# A nanobody interface with ubiquitin-related modifier 1 homolog

The target was the eukaryotic ubiquitin-related modifier 1 homolog.

Target sequence: MGSKETPDLKIILEFGAGAELLFGNIKKRQLSLNGAQKWTIAELLKWMHANILTERAELFIQGDTVRPGILVLINDTDWELLGELEYELQPNDNVLFISTLHGG

Starting nanobody, numbered sequentially rather than by an antibody scheme: QVQLQESGGGLVQAGGSLRLSCKASGITLSDYLTTWYRQAPGKERELVALIISNGFVYTVDSVKGRFTISRDNVQNTVYLEMNNLKPEDTAVYYCNAENLELGLHYWGQGTQVTVSS

The two are predicted to dock like this:
């Protein structure tokens, strides 16, 4: 049962420093997520794994979080300051993933 | 039109220090993700440090505590301060400016850093 009165949650995913290679070279992607569901970063990562990651998922995700060497910035703030996996996404949030695992 | 010019490289003894500069013209670096990369002979280019528009900085573990990235918005220049240099830091160092909105990258031509034992 979806809520007819709950608008989709719109967020922006961005990828820098080579992280886009794991996502078909798309550097910026606008998402419309089901607004009837609460979306934490943990839920977003599961969605990304299921819907937009390719065969090289181990270069992005390790267990239930990002692989070490993937930086996560939410509205240009380090996610470590915002609760990491537990951060609840807000409308128009910008989530930037930067890979430090590649040489460019 | 757009140019990134690295400078400050050279030959230095192990334990020494250098400051690299990446001066930009044609773009404003405070609007860009600016990254220092390095490439040693026969190896893949690797990320060393980065700074984004709001001033967030990151350095890789192998140089953490020894290298510091910073930006001077008046001079439109990003710096890499390298201290306690080691022979394994020997590489050509490259500056990259990435506009995340447009996906455009600009590269400098690189500056050689050579650390002798």
């Amino acid at each position: 049962m979806g809520s007819k009165e709950t608008p989709d949650l719109k967020i922006i995913l961005e990828f820098g420093a080579g992280a886009e290679l794991l996502f078909g070279n798309i550097k910026k992607r606008q998402l419309s997520l089901n607004g009837a569901q609460k979306w934490t970063i943990a839920e977003l990562l599961k969605w990304m794994h299921a819907n937009i990651l390719t065969e090289r998922a181990e270069l992005f995700i390790q267990g239930d979080t990002v692989r070490p060497g993937i930086l996560v910035l939410i509205n240009d703030t380090d996610w470590e300051l915002l609760g990491e996996l537990e951060y609840e996404l807000q409308p128009n949030d910008n989530v930037l993933f930067i890979s430090t695992l590649h040489g460019g | 039109q757009v140019q990134l010019q690295e400078s400050g490289g050279g030959l230095v003894q192990a334990g020494g220090s250098l400051r690299l500069s990446c001066k930009a013209s044609g773009i404003t670096l405070s609007d860009y993700l600016t990254t220092w990369y390095r490439q040693a002979p026969g190896k893949e280019r690797e990320l060393v440090a980065l700074i984004i528009s709001n001033g967030f900085v990151y350095t890789v573990d192998s140089v953490k505590g020894r290298f510091t990235i910073s930006r001077d918005n008046v001079q439109n220049t990003v710096y890499l301060e390298m201290n306690n240099l080691k022979p394994e830091d020997t590489a050509v160092y490259y500056c990259n400016a990435e506009n995340l909105e447009l996906g455009l990258h600009y590269w400098g031509q690189g500056t050689q850093v050579t650390v002798s034992s």

None of these binders was made or assayed; all structures and binding effects are predictions.

## CDR3 near target L96

The first variant carried L100→Y in the binder's CDR3, and the modelled interface deteriorated sharply. Leucine had rested against target L96, a natural pairing of aliphatic side chains. With tyrosine, the binder could not be placed reliably, leaving no new contacts to interpret. The larger, more rigid ring may not have fitted the space. The starting design remained the baseline.

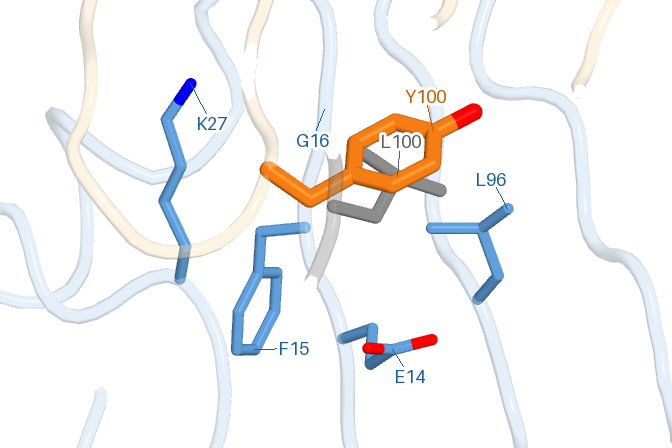
The L100→Y edit, with the old side chain in gray, the new one in orange, and target E14, F15, G16, K27 and L96 in blue. Throughout, dashed lines are the polar contacts of just the one model drawn; the text follows the consensus of the predictions, so the two can differ.

## CDR2 around target D76

With N54→G in CDR2, the modelled interface improved greatly. Asparagine had lain against target D76 and hydrogen-bonded to its backbone, whereas glycine only grazed that residue. Elsewhere, binder I52 gained contact with target L73, and framework R45 formed a hydrogen bond to the backbone of target G103. Glycine needs little room and allows unusual backbone angles, so it may have let the binder settle in a way worth more than the lost bond. This variant became the baseline.

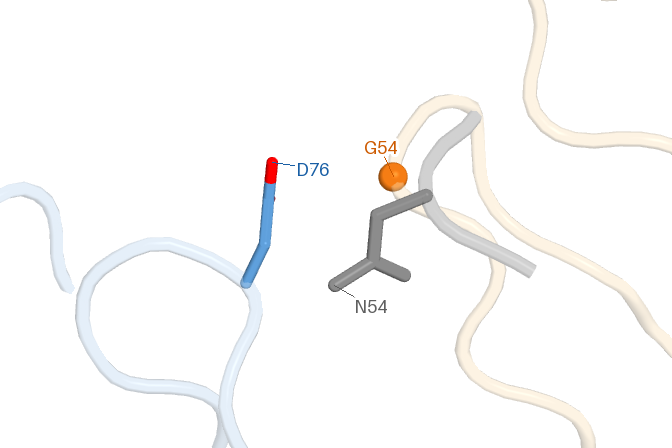
The N54→G edit beside target D76.

The nearby edit I52→T left the modelled interface essentially unchanged. Isoleucine had leaned on target L73 and D76; threonine instead hydrogen-bonded to D76, as did the backbone of binder G54. Meanwhile, binder H105 lost a hydrogen bond to target K27. The polar gains appeared only to offset the losses, and isoleucine was retained.

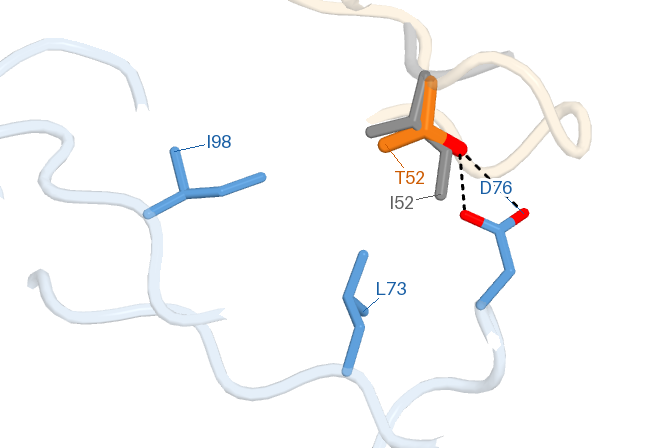
The I52→T edit with target L73, D76 and I98.

When S53→V was introduced in CDR2, the modelled interface deteriorated. Serine had made no lasting contact with the target. Valine reached target L101, but with the binder in a different pose, suggesting that the new hydrophobic contact came at the expense of a better overall arrangement. The edit was dropped.

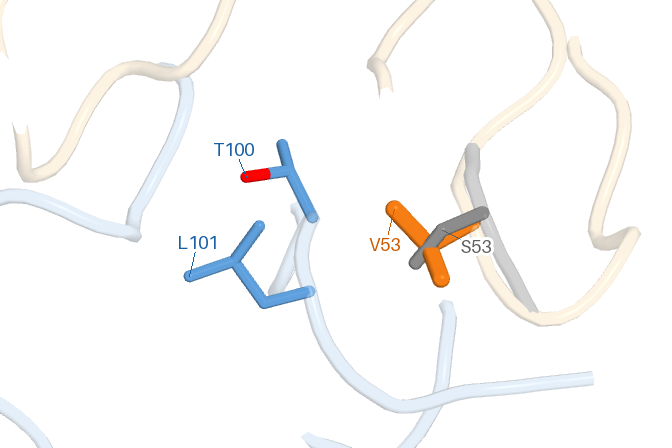
The S53→V edit near target T100 and L101, with the old binder laid onto the new pose.

## Loop positions near target K27 and D76

The next variant carried G103→S in the binder's CDR3, and the modelled interface improved. Glycine had scarcely reached target K27, while serine sat against it. Binder L100 also gained contacts with target E14 and K27, and binder L33 with target G16. A small polar side chain plausibly filled a gap beside the lysine without crowding it. S103 joined G54 in the baseline.

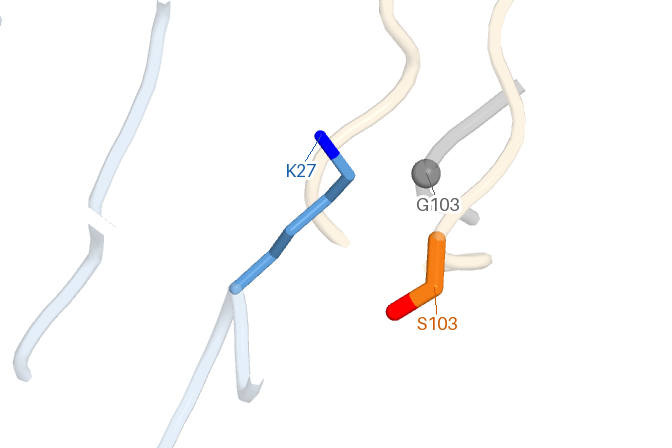
The binder's G103→S edit beside target K27.

In CDR2, G54→S made the modelled interface deteriorate markedly. Serine engaged target D76 more fully than glycine had, but binder I52 lost target L73, and binder L100 lost target E14 and K27. Binder E101 also came close to the similarly charged target E14. As with the original asparagine, a side chain here seemed to secure a local contact while disturbing the fit farther away. Glycine stayed.

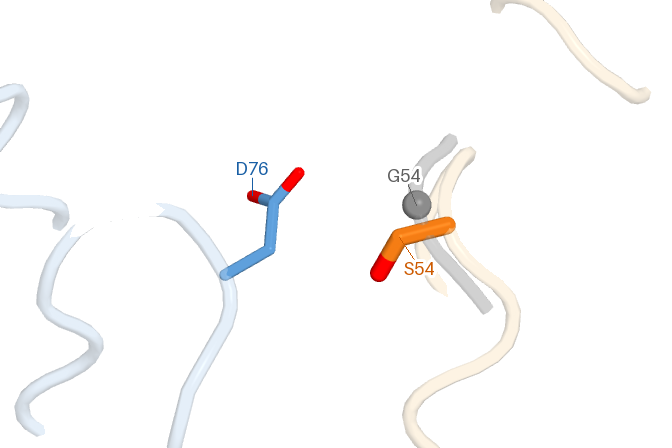
The G54→S edit beside target D76.

The modelled interface deteriorated with S103→R in CDR3. Serine's contact with target K27 disappeared, arginine found no stable partner, and the binder adopted another pose. A long, positively charged side chain was probably a poor neighbor for lysine, although size and charge could not be separated. The baseline kept serine.

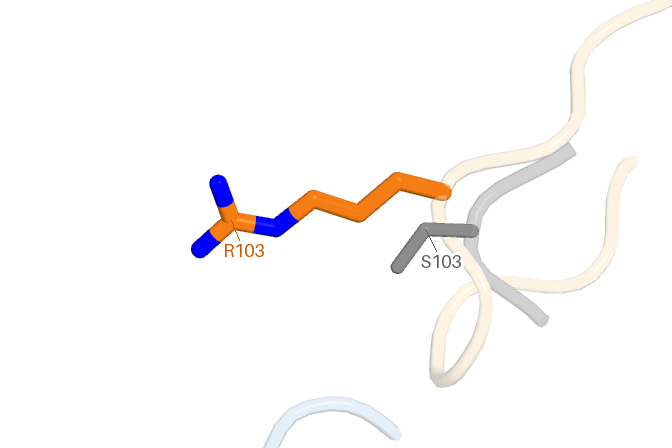
The S103→R edit, with the old binder laid onto the new pose.

A variant combining G54→S and V57→T in CDR2 produced a large deterioration in the modelled interface. Serine again pressed against target D76, while neither residue at binder position 57 held a target contact. Binder E98 gained target G16, but binder I52, L100 and W107 lost target L73, K27 and G104, respectively. Because G54→S alone had done similar harm, it could account for the result; the effect of V57→T remained unknown. Neither edit was kept.

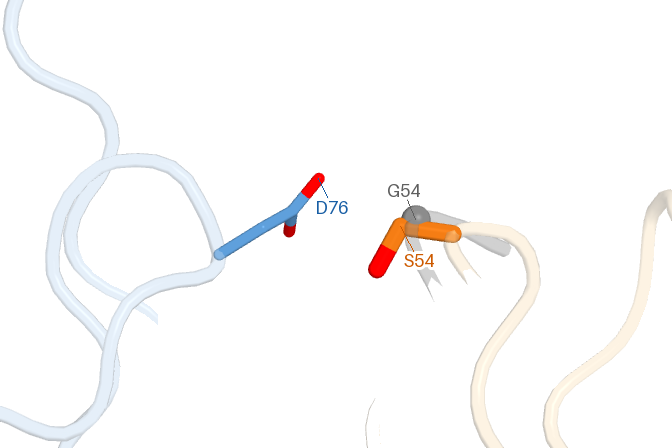
The G54→S edit of the paired variant, with target D76.

## Contact and peripheral positions across the CDRs

After T28→A in the binder's CDR1, the modelled interface was much as before. Neither threonine nor alanine engaged the target consistently, so shortening the side chain and removing its hydroxyl evidently cost little. The baseline did not change.

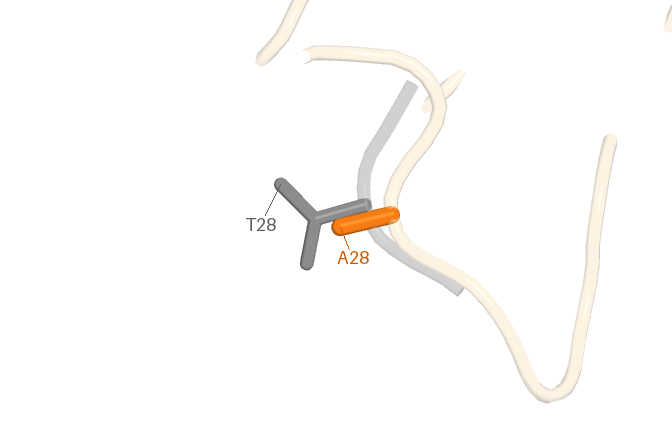
The binder's T28→A edit, with no target residue close enough to be drawn.

I52→T was then tried on the baseline containing S103, and again made no appreciable difference to the modelled interface. Isoleucine's contacts with target L73 and D76 gave way to glancing ones with target L73, D76, L96 and I98, this time without the hydrogen bond. The position seemed to accept either β-branched residue, consistent with its place between hydrophobic and acidic surfaces. Isoleucine remained.

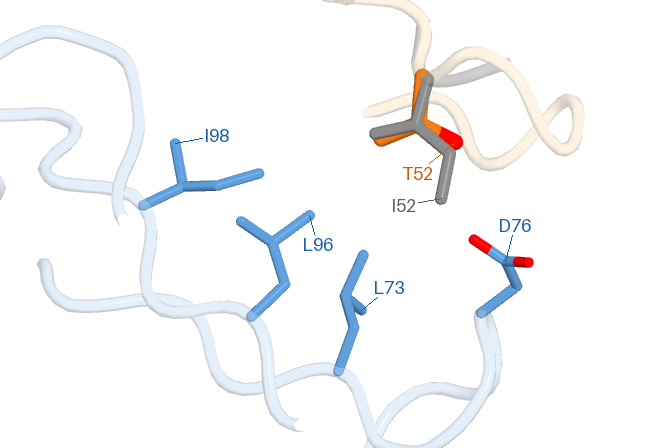
The I52→T edit with target L73, D76, L96 and I98.

The binder's CDR3 edit L104→V left the modelled interface about level. Neither side chain kept contact with the target, which probably explained why the exchange of aliphatic residues mattered so little. It was not carried forward.

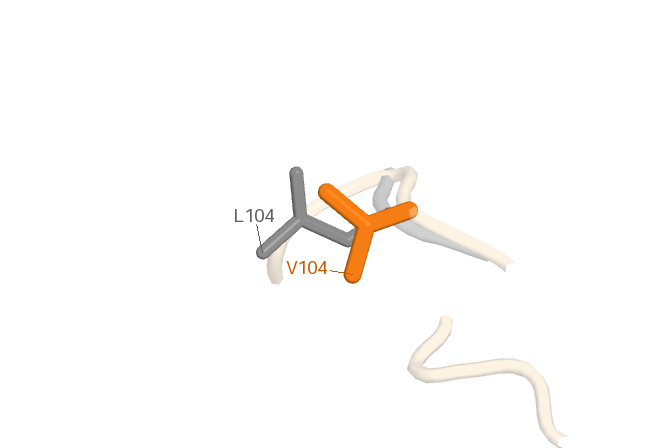
The binder's L104→V edit, with no target residue near enough to be shown.

With N99→K in CDR3, the modelled interface deteriorated severely. Both asparagine and lysine only brushed target K27, so direct contacts explained little. However, neighboring binder L100 lost its contact with K27, and binder E101 approached the like charge of target E14. Added length or positive charge near the target's lysine may have displaced the loop. Asparagine stayed in the baseline.

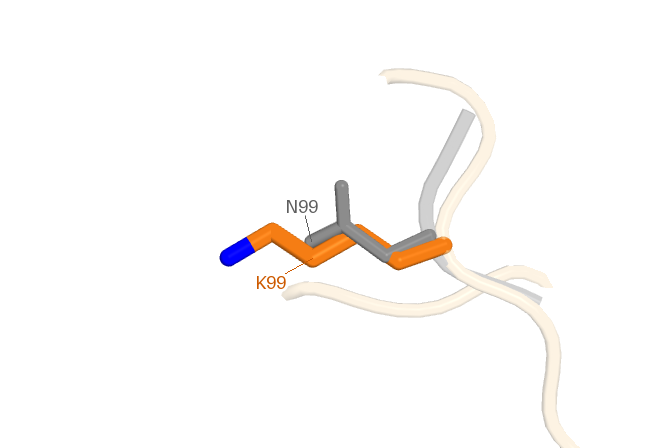
The N99→K edit, with no target residue close enough to be drawn.

## CDR2 against target L73 and D78

F56→M caused the modelled interface to deteriorate steeply. Phenylalanine had spanned target L73 and D78, whereas methionine held only L73. Binder L33 also lost target G16. At the target's tail, binder Y37 gained a hydrogen bond to the backbone of G104, and binder R45 now used its own backbone to bond to that of target G103. These changes did not compensate, suggesting that a flexible hydrophobic chain could not replace the broad aromatic face. Phenylalanine was retained.

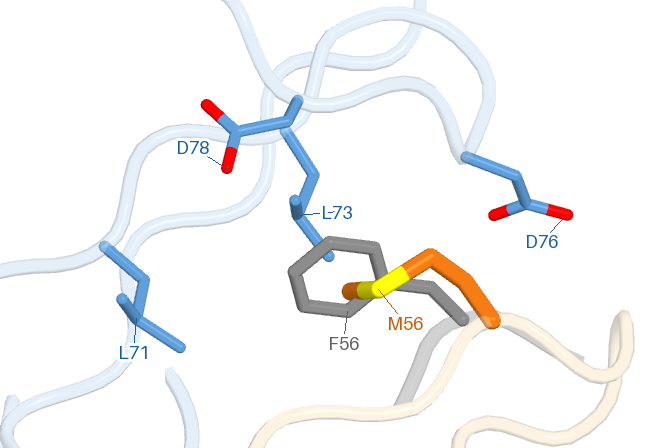
The F56→M edit with target L71, L73, D76 and D78.

## CDR3 along target K27 and K28

The modelled interface held roughly steady with E101→D in CDR3. Like glutamate, aspartate lay against target K28 and formed a salt bridge with it. The shorter acid also sat near target E14, without an evident net penalty. Preserving the charge pair appeared to matter more than side-chain length, and the baseline kept glutamate.

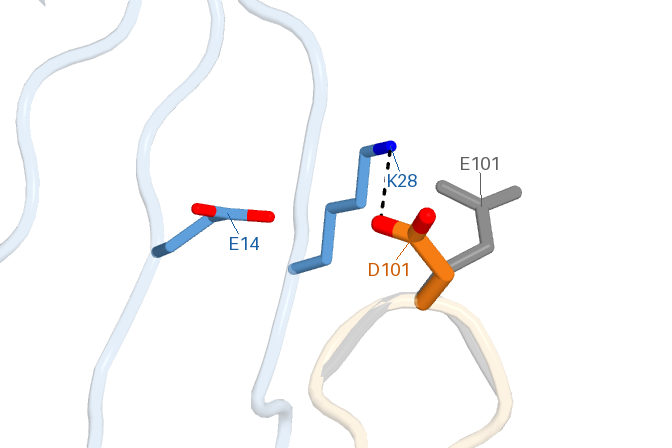
The E101→D edit with target E14 and K28.

The binder edits N99→S and H105→Q were made together in CDR3, and the modelled interface improved. Serine skimmed target K27 just as asparagine had. Glutamine also touched K27 lightly, where histidine had no persistent contact in this baseline, and binder E98 gained contact with target G16. A subtle adjustment of the loop was a possible explanation, but neither edit could be credited alone. Both entered the baseline.

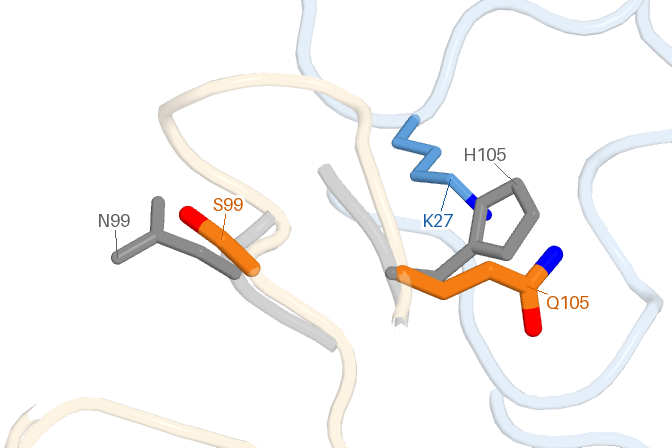
The N99→S and H105→Q edits with target K27.

Pairing G54→F in CDR2 with S103→Y in CDR3 made the modelled interface deteriorate greatly. Phenylalanine lay against target D76, which glycine had only grazed. Tyrosine preserved serine's contact with target K27 and added hydrogen bonds to the backbone of target N25 and K27; the backbone of binder S99 also bonded to K27. Yet binder L50 lost target I98, and binder I52 lost target L73 and D76. The CDR2 losses resembled those seen with serine at position 54, hinting at crowding there, although the edits were not tested separately. Both were discarded.

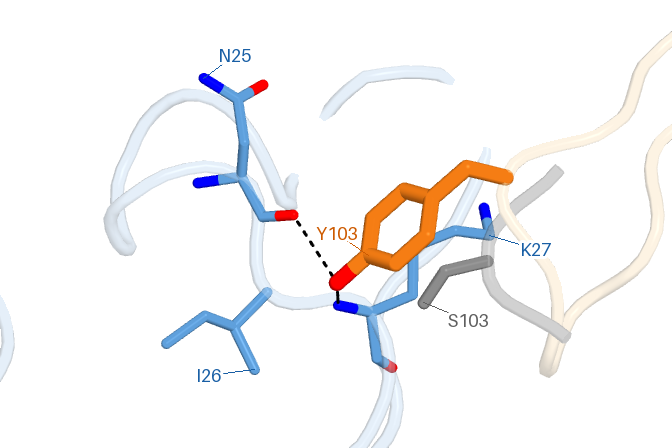
The S103→Y edit of the paired variant, with target N25, I26 and K27.

## CDR1 beside target G16

Following L33→Y in CDR1, the modelled interface deteriorated sharply. Leucine had nestled against target G16; tyrosine instead contacted target L96 and hydrogen-bonded to target E14. Binder L100 lost L96 and met target F15. In the framework, L47 lost target T100, and R45 lost its hydrogen bond to the backbone of target G103. The ring may have competed with L100 for space and shifted the binder. The edit was not adopted.

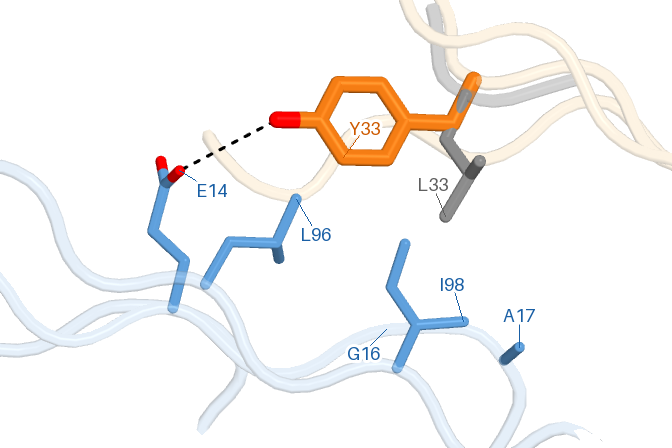
The L33→Y edit with target E14, G16, A17, L96 and I98.

## The whole interface

The best design carried N54→G, N99→S, G103→S and H105→Q. Its modelled interface was greatly improved over that of the starting design and was predicted with confidence.

Final sequence: QVQLQESGGGLVQAGGSLRLSCKASGITLSDYLTTWYRQAPGKERELVALIISGGFVYTVDSVKGRFTISRDNVQNTVYLEMNNLKPEDTAVYYCNAESLELSLQYWGQGTQVTVSS

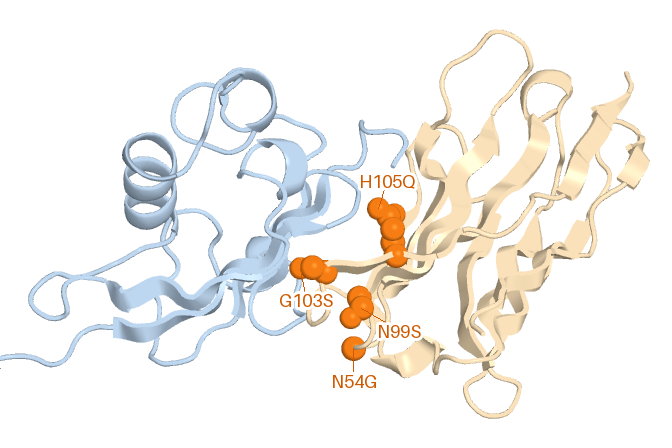
The final complex, with the target in pale blue, the binder in pale orange and the side chains that differ from the start as orange spheres.

The predictions favored closely fitted hydrophobic side chains across the target's strands: leucine at binder position 33 against target G16, leucine at 100 against target E14, K27 and L96, and phenylalanine at 56 across target L73 and D78. Position 52 accepted isoleucine or threonine. Binder L47, L50 and Y58 covered the patch formed by target L71, I98 and T100, while framework Y37, R45 and W107 held the target's terminal glycines, though no alternatives were tried at those positions.

Near the target's lysines, the favored design placed acids: binder E98, never varied, paired with K27, and either glutamate or aspartate at 101 paired with K28. The predictions also preferred small loop residues, with glycine at binder position 54 and serine at 103. Serine at 99 and glutamine at 105 were favored as a pair.

The predictions disfavored tyrosine at binder positions 33 and 100, valine at 53, methionine at 56, the side chains tried at 54, and long basic residues at 99 or 103 near target K27. They generally did not reward a new local contact or hydrogen bond when established packing was lost elsewhere.